Scientist: The target is an AAA family ATPase from Gammaproteobacteria, possibly a single domain: MATTIFISGIHGVGKTTLCNKITNHLGFRHYSCSDLIKQNSDYVETSKKIDNASRNQEVLLKAIENIKDKVYLLDGHFCLIDKLENVIQLDQSVFKSIAPKAIVNICCETSIIRERLINRDGKALSLTKLNELQSAEKTVSAEVAETLNIPYFVYTSSEPVDELITLLKQITL

The starting minibinder has 65 residues: RGVKLVNTEKQLRQALEALERQGKLELYRLFRGMTVDEADEYLSRPENREVFRQIARLVFEAAQQ

Co-folded model of the target and the binder:
Amino acid sequence: MATTIFISGIHGVGKTTLCNKITNHLGFRHYSCSDLIKQNSDYVETSKKIDNASRNQEVLLKAIENIKDKVYLLDGHFCLIDKLENVIQLDQSVFKSIAPKAIVNICCETSIIRERLINRDGKALSLTKLNELQSAEKTVSAEVAETLNIPYFVYTSSEPVDELITLLKQITL
Amino acid sequence: RGVKLVNTEKQLRQALEALERQGKLELYRLFRGMTVDEADEYLSRPENREVFRQIARLVFEAAQQ
Repeated sequence: MATTIFISGIHGVGKTTLCNKITNHLGFRHYSCSDLIKQNSDYVETSKKIDNASRNQEVLLKAIENIKDKVYLLDGHFCLIDKLENVIQLDQSVFKSIAPKAIVNICCETSIIRERLINRDGKALSLTKLNELQSAEKTVSAEVAETLNIPYFVYTSSEPVDELITLLKQITL
Repeated sequence: RGVKLVNTEKQLRQALEALERQGKLELYRLFRGMTVDEADEYLSRPENREVFRQIARLVFEAAQQ
């Protein structure tokens, strides 16, 4: 059985940096939910994005089945912002199918997140909306971990990773 | 230390159950009187690093059962 460590966090929080550090210390490959969906749904997704939410879930689950690594990192998020700037939760049932061994939520001071997003995109959500989104991500990720009865950790971006690495080693023995 | 071990009421309850099961009664009584935030603050102190690691190990071992 493959061991999936799910890394949850909003855009700009530092998920890729954390995953690279974990890979460097432990050798686990890193996959992204968004990349897996893109790589496995190129020509079908373009014309029916709204109608294809459950299709993206199916594409993701099939892509995960093809992962051959015994232990791997999978990054994603439980919440997103819609066109009206409302925070919405994604369907949690997909995470029962993913069956991660643990969830690590990465968080960061929202002023830092906003500055990163402005530097990359030229704009960002307000601090209030980023706080709302990050808070929802933390709440929902904890709820999913509770439902699945798996370990749940919150890691603060830019802090030392040593204790997290020690915990992840124990989980993946 | 950068990582928080106790973030929810359920995690605090799991830690308490693990402490009691392992006979760590002084720590059990201490944490039983704490909120989630108080437990996190206690475990974040540098002088309590060994308690942090002990609880992490006990909770993880219990989850493997």

How does it sit?

Colleague: Every structure and verdict on binding here is computed, not measured. The binder's N-terminal strand pairs with a target strand, G2 and K4 making backbone hydrogen bonds to target T156 and V154. Binder V3 and L5 rest against target F153, while N7, K10 and Q11 reach the area around target Y152 and E146. In the binder's fourth helix, R53 pairs with target E163, F60 lies against target P151, Q170 and I171, and Q64 hydrogen-bonds to target K101.

Scientist: Each round mutates the best binder so far, the parent sequence. What does R53->S + F60->Y do?

Colleague: It replaces the arginine salt-bridged to target E163 and adds a hydroxyl to the ring beside P151, Q170 and I171. The pair underperforms in silico and is dropped. No reliable pose emerges. Either the lost charge or the larger, more polar ring could be responsible.

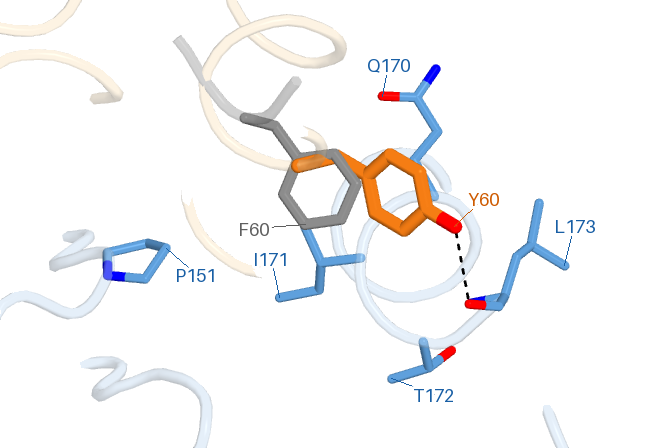
Binder F60->Y near target P151, Q170 and I171, with the old side chain gray, the new one orange and target residues blue. These views use one predicted model apiece and draw its polar contacts as dashes; the text goes by what most predictions agree on, which may be fewer bonds.

Scientist: What about K10->R, in the first helix?

Colleague: K10 leans on target E146 and hydrogen-bonds to its backbone. The variant comes out about level, so lysine stays. Arginine trades that hydrogen bond for a salt bridge with E146, apparently an even exchange between long, positive side chains.

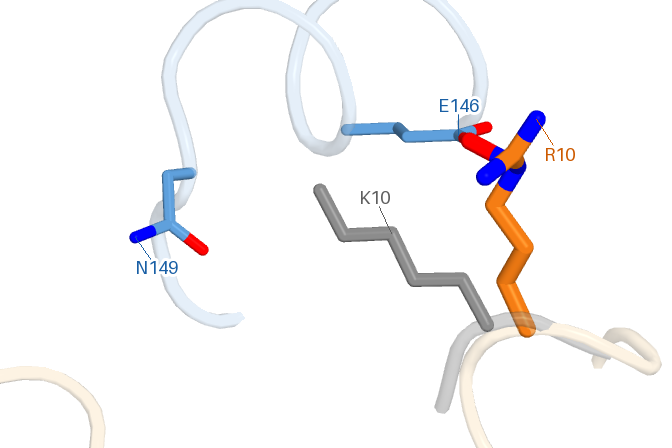
Binder K10->R beside target E146 and N149.

Scientist: And L5->N, in the strand?

Colleague: L5 rests on target F153. This mutation underperforms in silico by a wide margin, and the binder cannot be placed with confidence. A polar amide is probably a poor substitute for leucine against an aromatic ring.

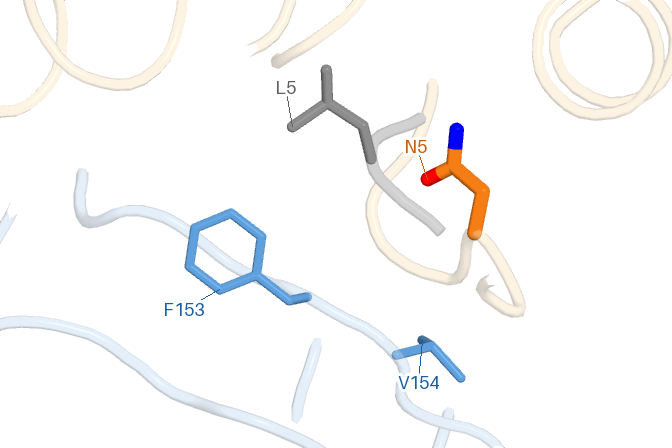
Binder L5->N, laid onto the earlier pose, with target F153 and V154.

Scientist: How does R1->L fare?

Colleague: R1, at the tip of the chain, touches target E163. The prediction hardly moves, and the parent sequence stands. Leucine touches E163 too, suggesting that this contact needs no positive charge.

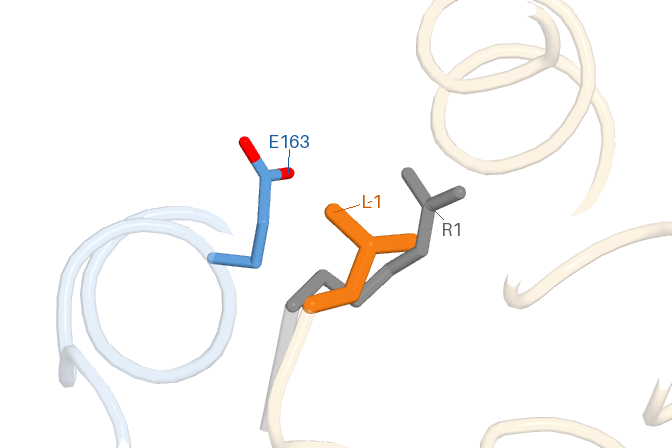
Binder R1->L next to target E163.

Scientist: What happens with F60->I?

Colleague: The phenylalanine lies against target P151, Q170 and I171. The variant greatly outperforms the parent sequence in silico and replaces it. Isoleucine keeps Q170 and I171 and exchanges P151 for F153 and L167. Binder L5 also reaches target L167, binder R49 forms a salt bridge with target E163, and binder Q64 hydrogen-bonds to the target's I171 backbone. The smaller aliphatic side chain may let the helix settle better onto this hydrophobic patch.

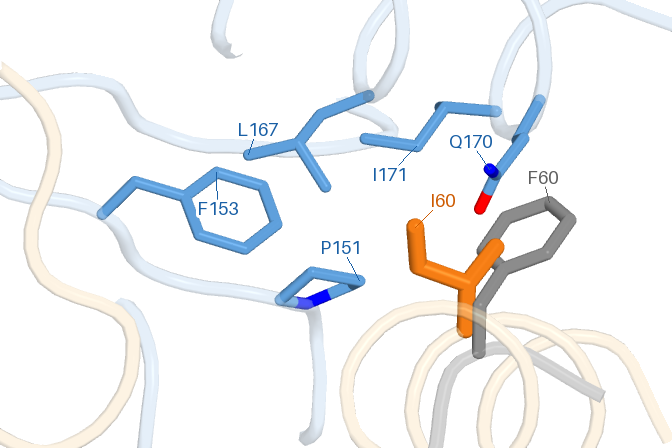
Binder F60->I among target P151, F153, L167, Q170 and I171.

Scientist: With I60 in place, what does Q11->Y do?

Colleague: Q11, in the first helix, touches target Y152 and hydrogen-bonds to its backbone. Tyrosine heavily underperforms in silico, leaving no dependable pose. Its rigid ring probably cannot fit where a slender amide approaches the target backbone.

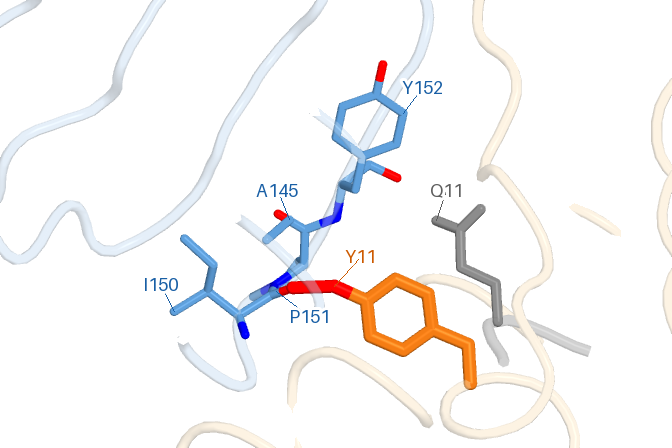
Binder Q11->Y near target A145, I150, P151 and Y152.

Scientist: And V6->I?

Colleague: V6 sits in the strand without a lasting target contact. The result is essentially a tie, so valine remains. Isoleucine finds no steady partner either, which may be why the extra carbon matters little.

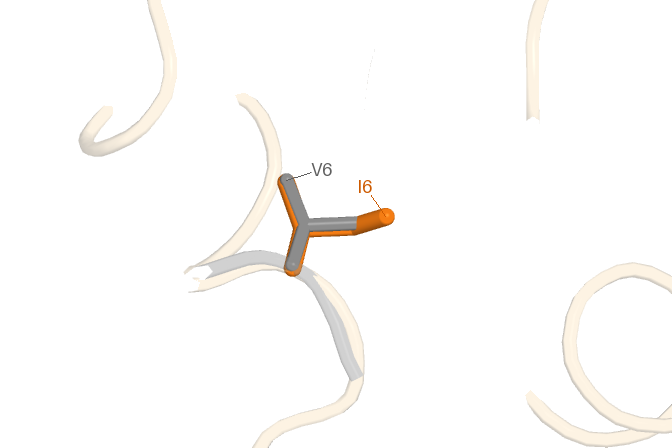
Binder V6->I, with no target residue close enough to draw.

Scientist: What comes of N7->D?

Colleague: N7, in the loop after the strand, touches target Y152 and V154. In silico, aspartate underperforms severely. It keeps V154 and gains a salt bridge with target K138, but loses Y152. Meanwhile binder R57 engages target Q170, and binder L5 leaves target L167. Perhaps holding a charge beside the paired strands costs more than the salt bridge returns.

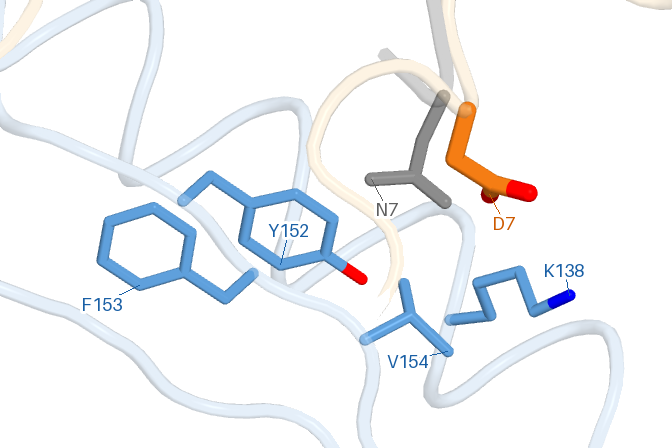
Binder N7->D with target K138, Y152, F153 and V154.

Scientist: How about K4->R?

Colleague: K4 pairs backbone to backbone with target V154. Arginine outperforms lysine in silico and joins I60 in the parent sequence. It makes the same backbone bond, so the contacts do not explain the gain.

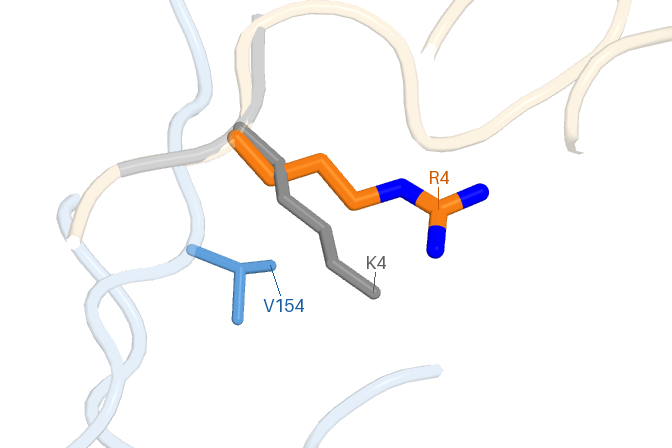
Binder K4->R beside target V154.

Scientist: What does the round with V3->A show?

Colleague: V3 nestles among target F153, E163, L164 and L167. Alanine underperforms by a long way in silico. It retains only L164, while binder G2 loses its bond to target T156 and binder L5 slips off target L167. A methyl group likely underfills the pocket and loosens the neighboring strand.

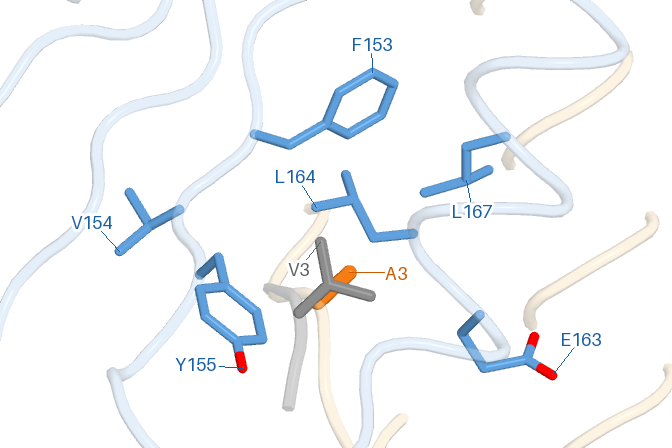
Binder V3->A among target F153, E163, L164 and L167.

Scientist: And V3->Y?

Colleague: This replaces the same valine, enclosed by target F153, E163, L164 and L167. Tyrosine also underperforms sharply in silico, with no trustworthy pose. Together with alanine, it suggests a pocket that needs filling but has no room for a large ring. V3 stays.

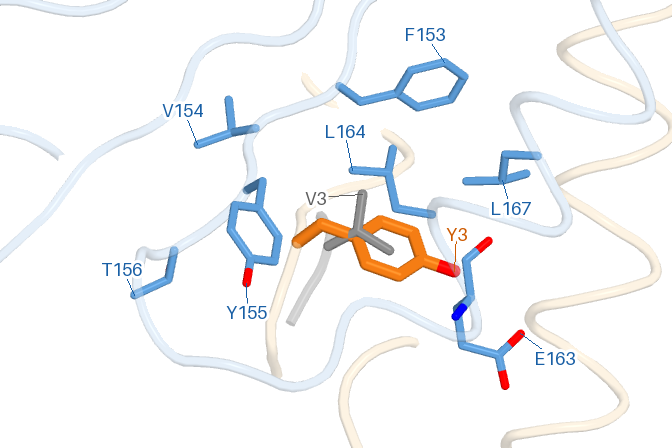
Binder V3->Y with target F153, Y155, E163, L164 and L167.

Scientist: What about A56->Y, in the fourth helix?

Colleague: A56 only grazes target L167 and Q170. The mutation strongly underperforms in silico. Tyrosine presses on target E163 and L167 and hydrogen-bonds to their backbones, and binder K10, V59 and A63 gain contacts. However, binder V3 and L5 lose target L167, and binder R49 loses its salt bridge. The ring may wedge into the interface and displace better-fitting neighbors.

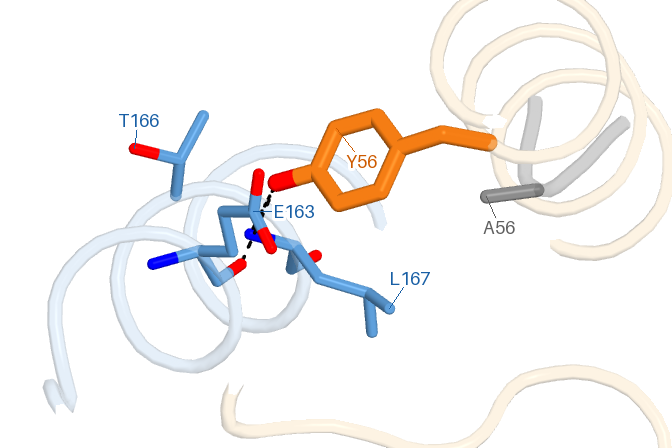
Binder A56->Y near target E163, T166 and L167.

Scientist: How does R4->V turn out?

Colleague: R4 holds the backbone bond to target V154. Valine underperforms it greatly in silico. That bond survives and binder R53 leans onto target E163, but binder L5 and I60 both leave target L167. Although valine generally suits strands, this position may prefer a long, positive side chain.

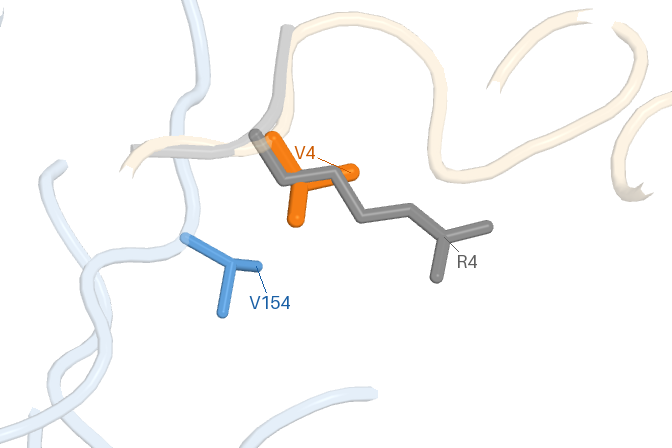
Binder R4->V beside target V154.

Scientist: And Q64->K?

Colleague: Q64, near the end of the fourth helix, hydrogen-bonds to the target's I171 backbone. Lysine roughly matches it and is not adopted. It bonds to the neighboring Q170 backbone and rests on I171, plausibly doing an equivalent job.

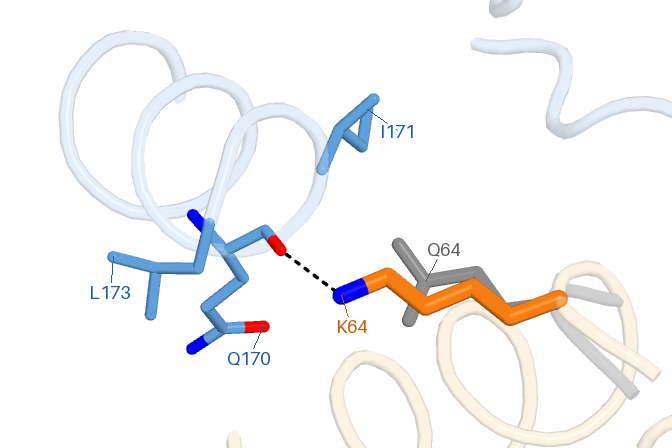
Binder Q64->K near target Q170, I171 and L173.

Scientist: What happens with D40->N + F52->R?

Colleague: D40, in the third helix, has no stable target contact, while F52, in the fourth, lies against target E163. Together the mutations underperform in silico. N40 remains unengaged, R52 adds a salt bridge with E163, and binder R1 gains contacts with target E159, P160 and E163. Yet binder R49 and R53 lose their bridges to E163, and binder V3 loses target L167. The arginines may be competing for one glutamate, though neither mutation is tested alone.

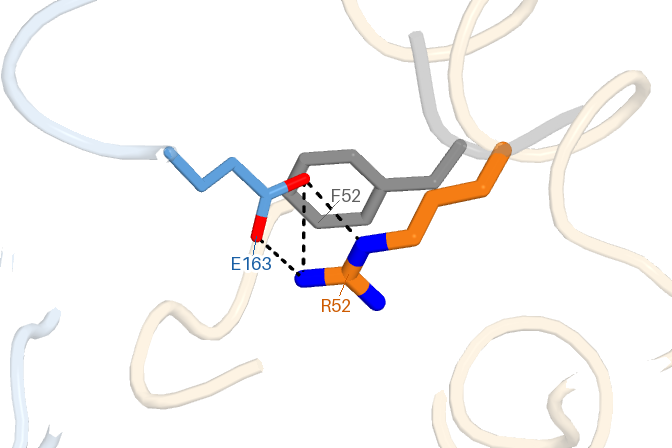
Binder F52->R next to target E163.

Scientist: And R4->T + K10->R?

Colleague: R4 pairs with target V154, and K10 touches target E146. This combination underperforms in silico, so the parent sequence holds. Both contacts persist, but binder V3 loses target L164. Since K10->R is neutral in an earlier parent sequence, suspicion falls on threonine, which is short and branched like valine.

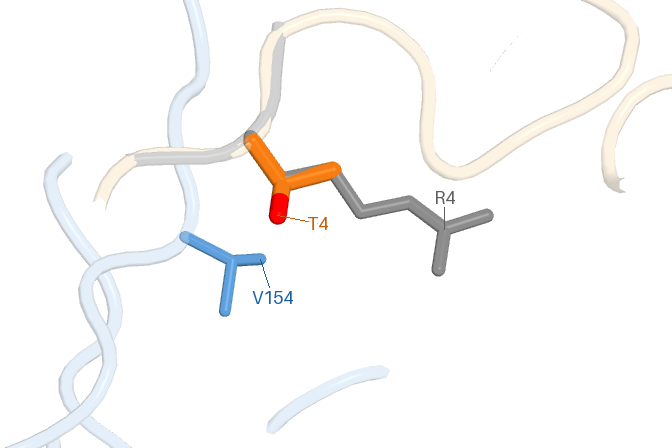
Binder R4->T beside target V154.

Scientist: What does N7->M + Q22->E give?

Colleague: N7 touches target Y152 and V154, while Q22, in the first helix, has no persistent target contact. The pair outperforms the parent sequence in silico, and both are kept. Neither new residue steadily touches the target. Instead, binder V6 now rests on target Y152 and pairs with its backbone, and binder T8 meets target E146. Binder Q11 gives up its bond to Y152, K10 its contact with E146, and L5 its contact with L167. The loop may rearrange to extend the strand pairing, but the credit cannot be assigned to either mutation.

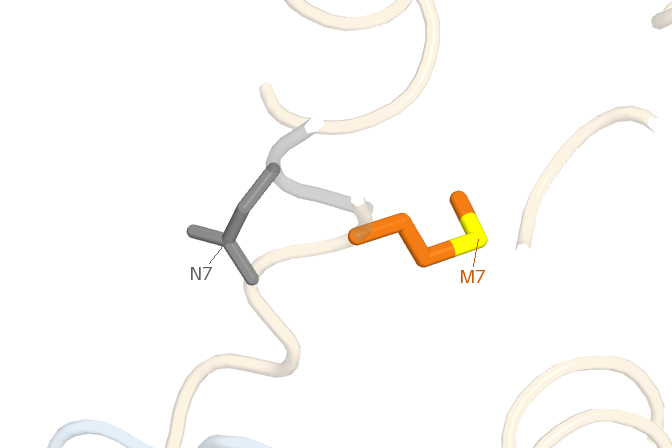
Binder N7->M, with the old binder laid onto the new pose and no target residue close enough to draw.

Scientist: Which design is best overall?

Colleague: The one carrying K4->R + N7->M + Q22->E + F60->I, which far outperforms the start in silico and has a confidently predicted interface: RGVRLVMTEKQLRQALEALEREGKLELYRLFRGMTVDEADEYLSRPENREVFRQIARLVIEAAQQ

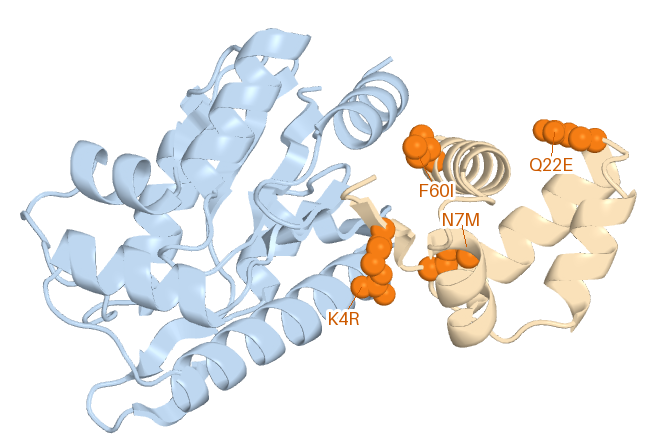
The whole final complex, with the target pale blue, the binder pale orange and side chains that differ from the start as orange spheres.

Scientist: So what does this target want from a binder?

Colleague: The predictions favor strand pairing beside closely fitted hydrophobic packing. The backbones of binder G2, R4 and V6 pair with target T156, V154 and Y152. Medium-sized aliphatic side chains at binder V3, L5 and I60 cover the target patch formed by F153, L164, L167 and I171.

Around that core, they favor arginine at binder position 4, and M7 with E22 as a pair. Binder R53 supplies a positive partner for target E163, while the flexible polar side chains of binder Q11 and Q64 reach the target backbone at I150 and at Q170 and I171, respectively. Binder positions 1, 6, 10 and 64 tolerate the single substitutions tried.

On the binder, the predictions argue against tyrosine at 3, 11 or 56, alanine at 3, a polar amide at 5, aspartate at 7 and short branched residues at 4. An added salt bridge does not by itself promise stronger predicted binding, particularly when it displaces existing contacts.